# Changing a minibinder against an RNA-binding protein

The target is an RNA-binding protein, or possibly one domain of it: MSLSQAQKKAFRSIGHYLNPVVTVSENGVSDNLLAELGRALNDHELIKVKLALPERDDRTAMLEELINDSQAELVQSIGKTALLYRPNPKGNPKLSNIKRFENHHGRR

The starting binder is: PSRREIIIFVDTFFDDAPEEALQSIKRDLLDIAERNPGLSPAELGAAFAEYLKRRLRPELRSEIEDFREEFAEFFSQ

The predicted pose of the binder on its target:
């Protein structure tokens, strides 16, 4: 766990307005889904995922699988959505949901 | 929990619901919270769940129990 509680609160505020980048269903986790998840984390660092599974215990198990496979940190889990964070210092800051409002050209 | 925190939780939990349908539910849940100051998060979640059981279709009962449990856990920390 590398995020402080203050960082998690800030990330939840940002994450509230994000659209899910991937949806996991009862068909489980495919290689294509994991690749898409990895690309989204690399680009955006903070992402929302949808867990389209009817049972809470199944959603919990699936989320644990996603975290283990992606090495992302869990920021929030409410209902069928979760926010995941994985920093990428070598990524493009213009794509990051955390960094893209840090503009040095006078526009915010 | 504050009014803003309740709204965000409800919007997140019911992210599939049309905004128009959810607006009246959010208004009623906020009214329940305002009329019952001093309830613990678990007590408030239970009151919300009882309201939701009357408002929503019986097929959603398991989702309403998930709501009650998650609300209590989220705001007790």
């Amino acid at each position: 766990m590398s995020l402080s509680q203050a960082q998690k609160k800030a990330f939840r505020s940002i994450g509230h307005y994000l659209n899910p980048v991937v949806t996991v269903s009862e068909n489980g986790v495919s290689d294509n889904l994991l690749a898409e998840l990895g690309r989204a984390l690399n680009d955006h660092e903070l992402i929302k995922v949808k867990l389209a599974l009817p049972e809470r215990d199944d959603r919990t198990a699936m989320l644990e699988e996603l975290i283990n496979d992606s090495q992302a940190e869990l920021v929030q889990s409410i209902g069928k959505t979760a926010l995941l964070y994985r920093p990428n210092p070598k990524g493009n800051p213009k794509l990051s949901n955390i960094k893209r409002f840090e503009n040095h050209h006078g526009r915010r | 929990p504050s009014r803003r925190e309740i709204i965000i939780f409800v919007d997140t939990f019911f992210d599939d619901a049309p905004e128009e349908a959810l607006q009246s539910i959010k208004r009623d849940l906020l009214d329940i919270a305002e009329r019952n100051p001093g309830l613990s998060p678990a007590e408030l979640g239970a009151a919300f769940a009882e309201y939701l059981k009357r408002r929503l279709r019986p097929e959603l009962r398991s989702e309403i129990e998930d709501f009650r449990e998650e609300f209590a856990e989220f705001f007790s920390q």

Every structure here is a computed model, and every verdict on binding comes from a prediction, not a measurement.

## Arg4Trp/Phe13Lys

What happens when the binder's first helix gains an aromatic ring at one site and loses one at another?

Prediction: Arg4Trp/Phe13Lys has lower predicted affinity. Arg4 has no steady partner, whereas Trp4 hydrogen-bonds to target Ser13 and rests against target His16 and Tyr17. But Lys13 only grazes target Ile78 and Gly79, which Phe13 covers. That lost nonpolar packing may outweigh the new contacts. The starting sequence remains the working design.

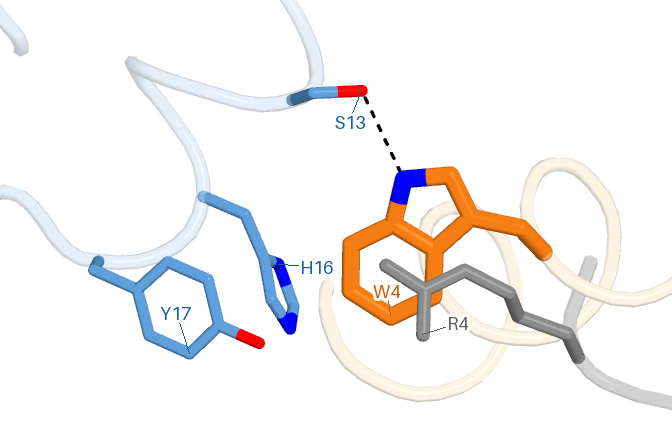
Arg4Trp beside target Ser13, His16 and Tyr17, with the old side chain gray, the new one orange and target residues blue. Only one of the repeated predictions is pictured each time, with dashes for its possible hydrogen bonds; only those that persist from model to model count as bonds in the text.

## Thr12Glu

How does a longer, negatively charged side chain fare at position 12 of the first helix?

Prediction: With Thr12Glu, predicted binding is improved. Threonine simply sits against target Ile78. Glutamate keeps that contact and adds a salt bridge to target Lys48 and a hydrogen bond to target Thr81. Its carbon stem probably supplies the packing while its carboxylate reaches the polar partners. Next door, binder Asp11 settles against target His16. The working design takes on Glu12.

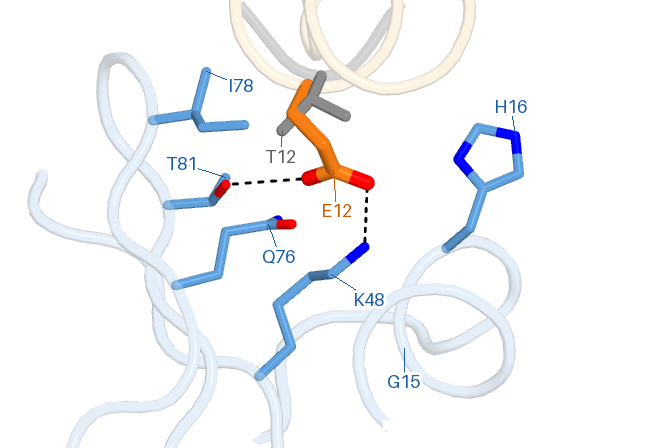
Thr12Glu among target residues including Lys48, Ile78 and Thr81.

## Asp15Tyr/Phe74Met

What if an aspartate in a binder loop becomes tyrosine, and a fourth-helix phenylalanine becomes methionine?

Prediction: Predicted affinity is higher for Asp15Tyr/Phe74Met. Position 15 gives up its salt bridge to target Lys50, stays against target Thr81 and now also meets target Pro20. Met74 touches target Ile78, as Phe74 does. Aromatic rings often sit well on proline, which could explain the gain, but neither change is tested alone. Both are carried forward.

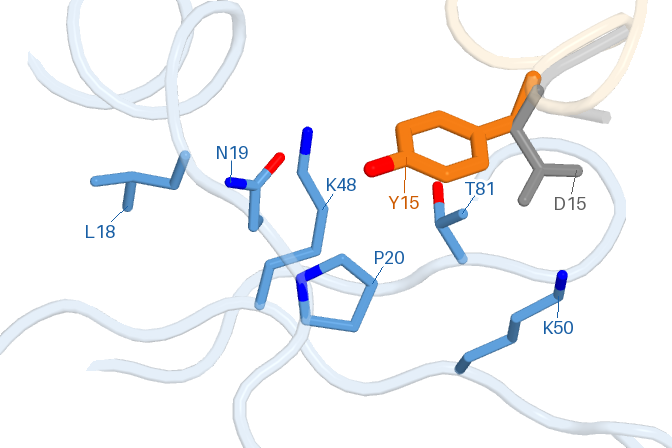
Asp15Tyr near target Pro20, Lys50 and Thr81.

## Asp66Ala

Does it matter if Asp66, in the binder's fourth helix, is trimmed to alanine?

Prediction: The predicted effect of Asp66Ala is negative. Aspartate lies against target Arg56, while alanine finds no lasting contact. A methyl group presumably offers too little reach, and it has no charge to complement the arginine. The working design keeps Asp66.

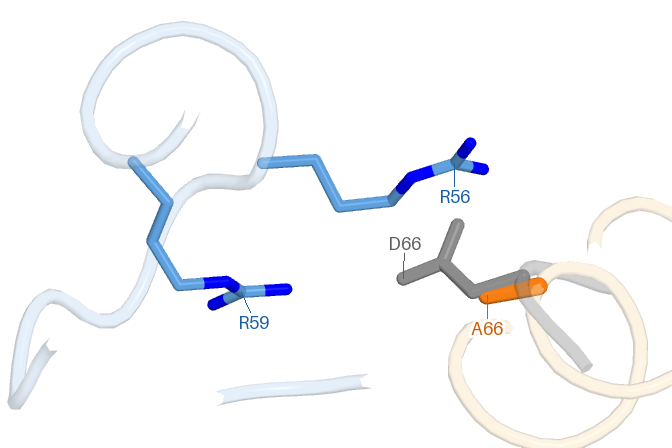
Asp66Ala with target Arg56 and Arg59.

## Glu12Val/Asp66Leu

What comes of making two of the binder's acidic residues hydrophobic?

Prediction: Glu12Val/Asp66Leu sharply reduces predicted binding. The variant cannot be placed reliably on the target, so its contacts are unknown. Valine cannot reproduce the polar bonds from Glu12 to target Lys48 and Thr81, and leucine removes a negative charge beside target Arg56. Either loss could contribute, and neither change is kept.

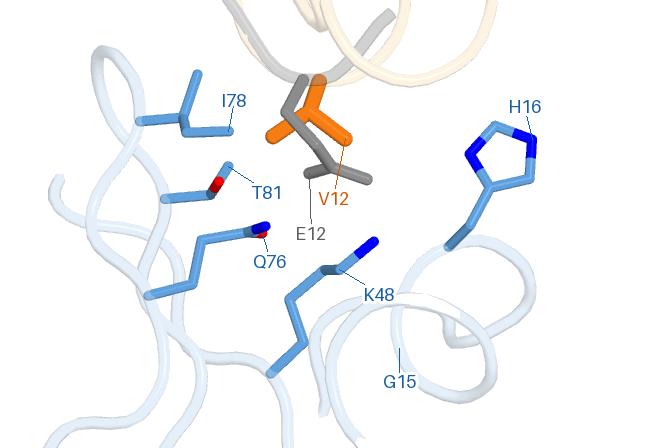
Glu12Val with nearby target residues, including Lys48, Ile78 and Thr81.

## Phe13Ile/Glu70Ala

How does the binder respond to smaller side chains at position 13 in the first helix and 70 in the fourth?

Prediction: Predicted affinity is much lower with Phe13Ile/Glu70Ala, and no trustworthy bound arrangement emerges. In the working design, Phe13 covers target Ile78 and Gly79. Glu70 lies along target Arg56, forms a salt bridge with it and hydrogen-bonds to the backbone of target Gly79. Alanine can make neither polar bond, and isoleucine may fit less well than a flat ring. The pair is dropped.

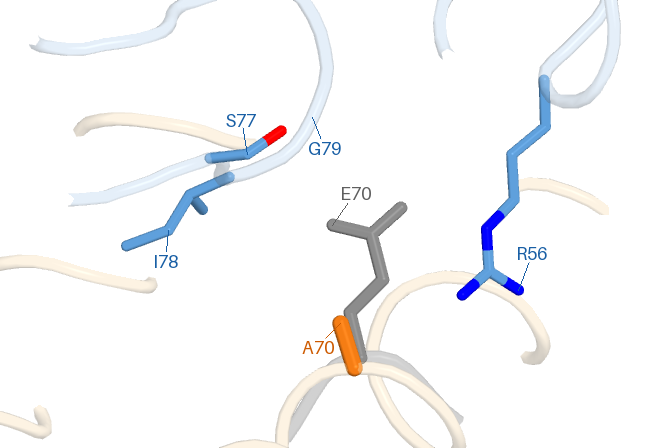
Glu70Ala, with the variant overlaid on the earlier design's pose, beside target Arg56, Ser77, Ile78 and Gly79.

## Phe9Ile/Tyr15Trp

What if the first helix loses the ring at position 9 while the loop gets a larger one at 15?

Prediction: Phe9Ile/Tyr15Trp has a strongly negative predicted effect. Beforehand, Phe9 leans on target Ile78, and Tyr15 on target Pro20 and Thr81. Afterward, the modelled complex is too uncertain to read. Reshaping two packing surfaces may spoil the fit, though the blame cannot be divided. The working design stays as it is.

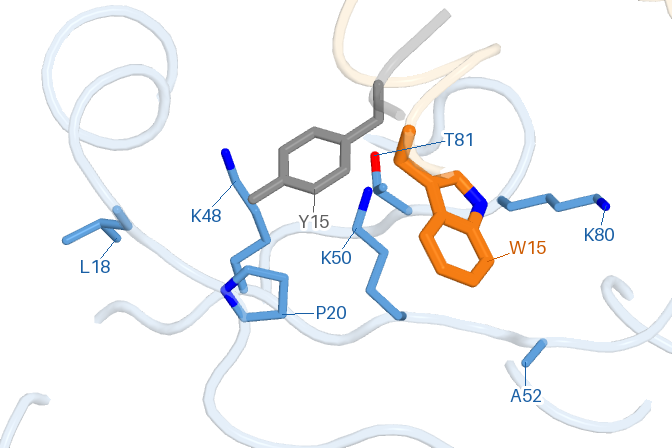
Tyr15Trp near target Pro20, Lys48, Lys50 and Thr81.

## Ile8Arg/Glu12Leu

Suppose the first helix gains a positive charge and, one turn along, loses a negative one: what follows?

Prediction: For Ile8Arg/Glu12Leu, predicted binding is greatly reduced. Arg8 sits against target His16, just as Ile8 does. Leu12 touches target His16 and Ile78, but the bonds to target Lys48 and Thr81 are gone, and binder Glu70 loses its packing against target Arg56. Nonpolar contact appears to be a poor substitute for the carboxylate, although Arg8 may add its own cost. Both changes are discarded.

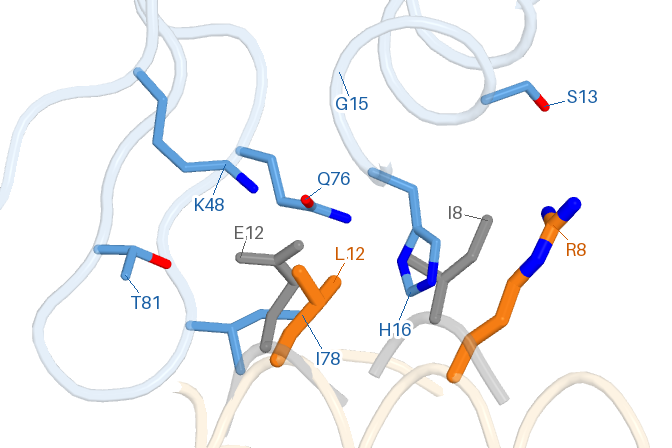
Ile8Arg/Glu12Leu with target His16, Lys48, Ile78 and Thr81.

## Glu70Arg

What does reversing the charge at binder position 70 do?

Prediction: Glu70Arg gives far lower predicted affinity, with no dependable placement on the target. Glutamate pairs with target Arg56 and accepts a hydrogen bond from the backbone of target Gly79. Arginine suits neither role and would probably repel the target's arginine. Because this change comes alone, it points directly to the importance of Glu70, which stays.

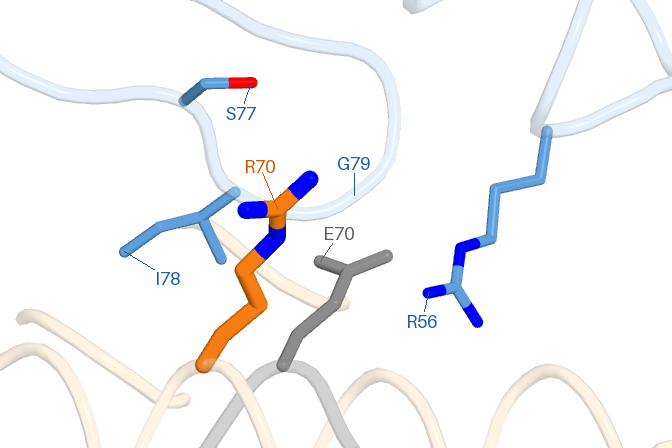
Glu70Arg beside target Arg56, Ser77, Ile78 and Gly79.

## Ile7Glu/Tyr15Trp

How does tryptophan in the loop fare alongside a new glutamate in the first helix?

Prediction: The predicted effect of Ile7Glu/Tyr15Trp is strongly negative. Ile7 only brushes target His16, and Glu7 has no steady partner. Trp15 keeps tyrosine's contacts with target Pro20 and Thr81 and extends to target Asn19 and Lys48, while binder Glu12 gains a hydrogen bond to target His16. These contacts do not explain the drop. Both Trp15 variants fare badly, but each includes a second change. Ile7 and Tyr15 remain.

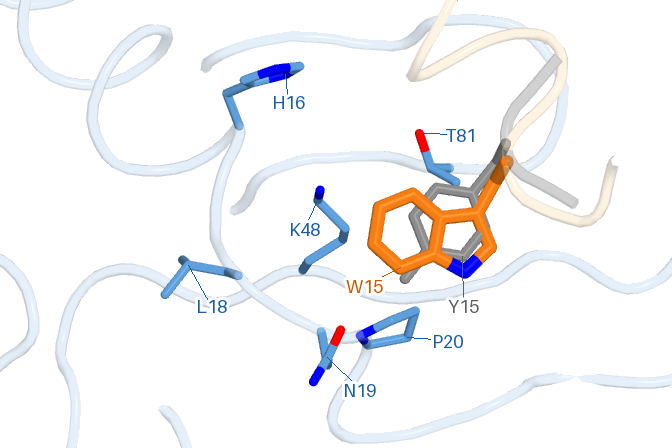
Tyr15Trp among target Asn19, Pro20, Lys48 and Thr81.

## Arg4Glu/Glu12Thr

What if binder position 4 turns acidic and position 12 returns to threonine?

Prediction: Predicted binding is much reduced by Arg4Glu/Glu12Thr. In the current working design, Arg4 hydrogen-bonds to target Ser13 and touches target Arg108, whereas Glu4 hardly reaches that serine. Thr12 holds on to target Ile78 but loses the links to target Lys48 and Thr81. Binder Glu70 also packs less against target Arg56. Undoing the earlier gain at position 12 likely accounts for part of the decline, and the variant is set aside.

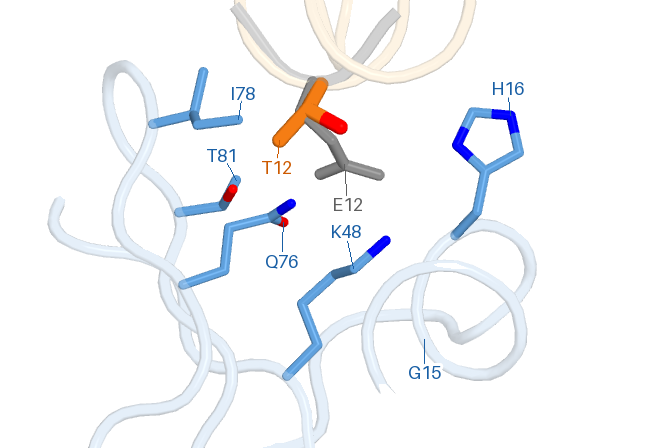
Glu12Thr with target Lys48, Ile78 and Thr81 among its neighbors.

## Phe9His/Ala21Val

What is the effect of a more polar ring at position 9, together with valine in the binder's second helix?

Prediction: Phe9His/Ala21Val lowers predicted affinity. His9 still meets target Ile78, and position 21 has no regular target contact in either form. Histidine may be a poorer partner for an oily isoleucine, or the branched valine may sit less comfortably in a helix. The contacts cannot decide between these readings. Neither change is adopted.

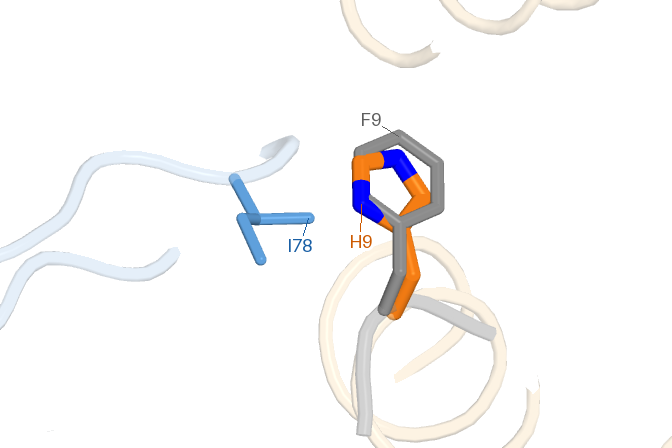
Phe9His next to target Ile78.

## Ile8Asn

How does a small polar amide compare with isoleucine at position 8 of the first helix?

Prediction: With Ile8Asn, predicted binding is reduced. Both side chains touch target His16, but that histidine's hydrogen bond shifts from binder Asp11 to binder Glu12, and binder Glu70 loses its packing against target Arg56. Isoleucine plausibly gives the histidine ring a better nonpolar surface to rest on. The working design retains it.

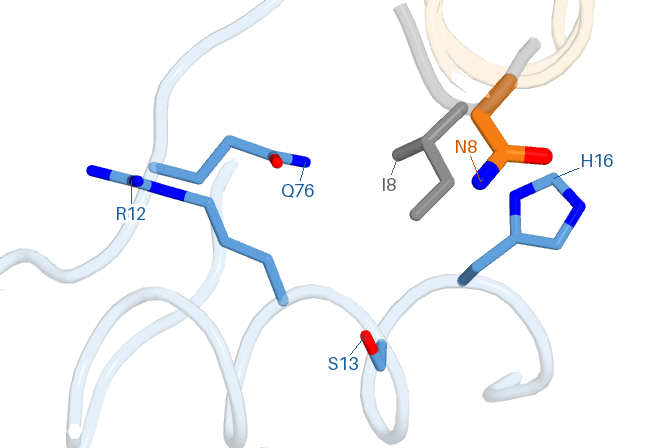
Ile8Asn with target Arg12, Ser13, His16 and Gln76.

## Phe9Gly/Asp11Thr

What happens with glycine and threonine at these two first-helix positions?

Prediction: Predicted affinity is far lower for Phe9Gly/Asp11Thr, and its position on the target is unresolved. Glycine removes the ring that meets target Ile78 and tends to loosen helices. Threonine replaces an aspartate that both touches and hydrogen-bonds to target His16. Lost packing and a less stable helix are both reasonable suspects. Phe9 and Asp11 stay.

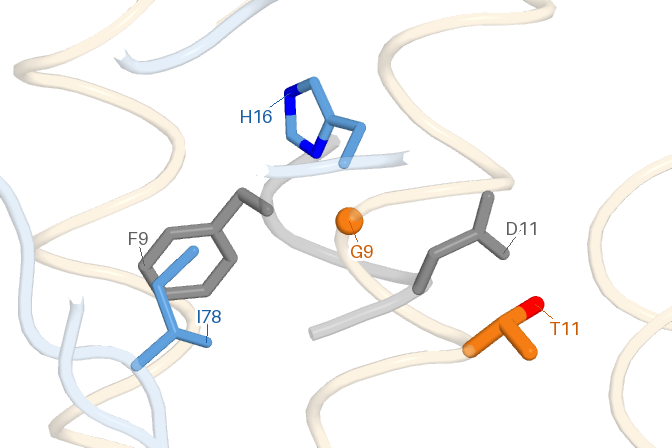
Phe9Gly/Asp11Thr beside target His16 and Ile78.

## Phe13His

What does histidine do in place of the binder's phenylalanine at position 13?

Prediction: Phe13His has a negative predicted effect. Phenylalanine spans target Ile78 and Gly79, while histidine keeps only the isoleucine contact. Packing between binder Glu70 and target Arg56 is lost too. Glycine leaves the target's backbone exposed, and the larger, nonpolar ring probably covers that spot better. The working design keeps Phe13.

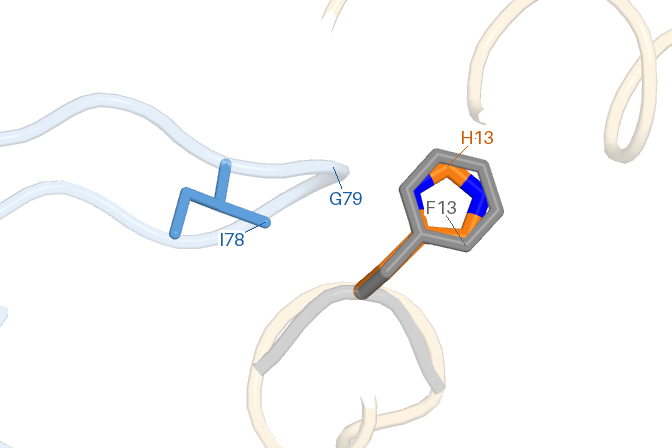
Phe13His with target Ile78 and Gly79.

## Glu19Arg/Ser62Lys

What comes of adding positive charge to the binder's second and fourth helices?

Prediction: Glu19Arg/Ser62Lys improves predicted binding. Neither original residue has a steady target contact, nor does Arg19, and Lys62 just skims target Glu55. A loose attraction between those opposite charges might help, as might an effect on the binder's own fold, but the contacts offer little explanation and neither change can be credited alone. Both join the working design.

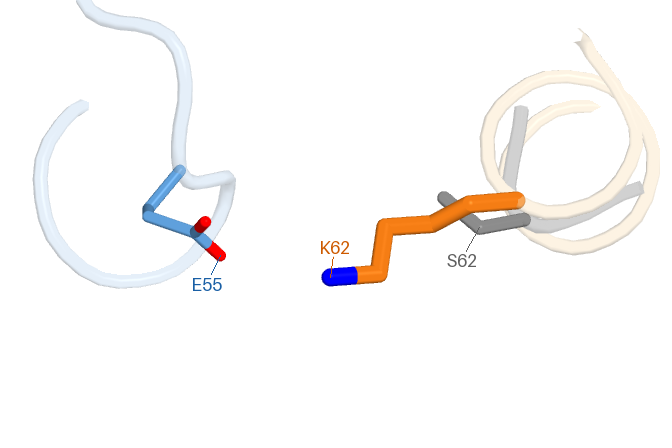
Ser62Lys near target Glu55.

## Phe9Leu/Phe13Met

How do leucine and methionine compare with the first-helix rings at positions 9 and 13?

Prediction: Predicted binding is greatly reduced with Phe9Leu/Phe13Met. Both new side chains reach target Ile78, but position 13 no longer covers target Gly79. Since both are hydrophobic, the result suggests that the size or flat shape of at least one ring matters as well. Both phenylalanines are retained.

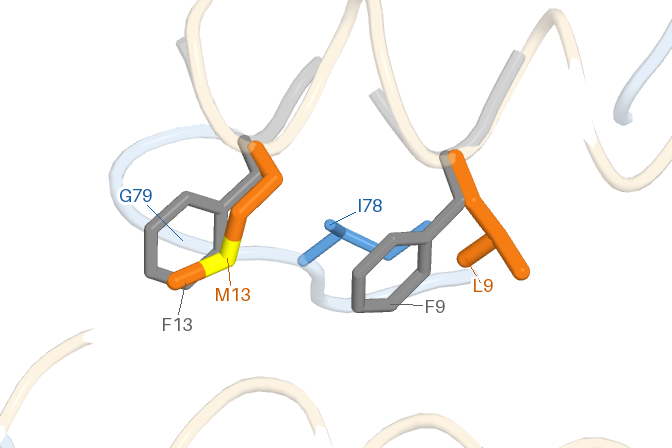
Phe9Leu/Phe13Met with target Ile78 and Gly79.

## The final design

The best design overall carries Thr12Glu/Asp15Tyr/Glu19Arg/Ser62Lys/Phe74Met. Its predicted affinity is much higher than that of the starting binder, and its interface is modelled with confidence.

Its sequence is: PSRREIIIFVDEFFYDAPREALQSIKRDLLDIAERNPGLSPAELGAAFAEYLKRRLRPELRKEIEDFREEFAEMFSQ

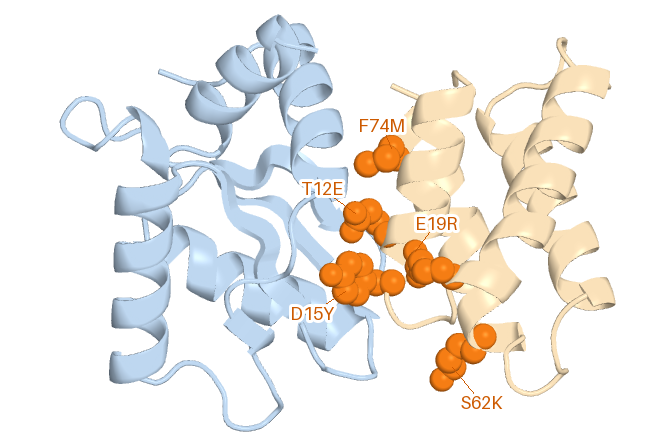
The whole final complex, with the target pale blue, the binder pale orange and side chains that differ from the start as orange spheres.

## What this target wants from a binder

The predictions favor nonpolar cover for target Ile78, surrounded by acidic side chains that meet the target's positive charges. Binder Phe9, Phe13 and Met74 supply the cover, and every variant replacing either phenylalanine fares worse. Nearby, target His16 is met by the binder's hydrophobic Ile8 and hydrogen-bonding Asp11.

Among the binder's acids, the evidence is clearest for Glu12, which links target Lys48 and Thr81, and Glu70, which links target Arg56 and the Gly79 backbone. Aspartate is also preferred to alanine at binder position 66. Binder Asp16 pairs with target Lys50, and binder Glu69 and Glu73 with target Arg56, though no variant tests them. Binder Tyr15, resting on target Pro20 and hydrogen-bonding to target Asn19, is supported only jointly with Met74, as Arg19 is with Lys62.

The predictions argue against a positive charge at binder position 70, losing the carboxylate at 12, and smaller or more polar side chains at 8, 9 and 13. They also suggest caution with tryptophan at 15, where a variant can touch more of the target and still have much lower predicted affinity.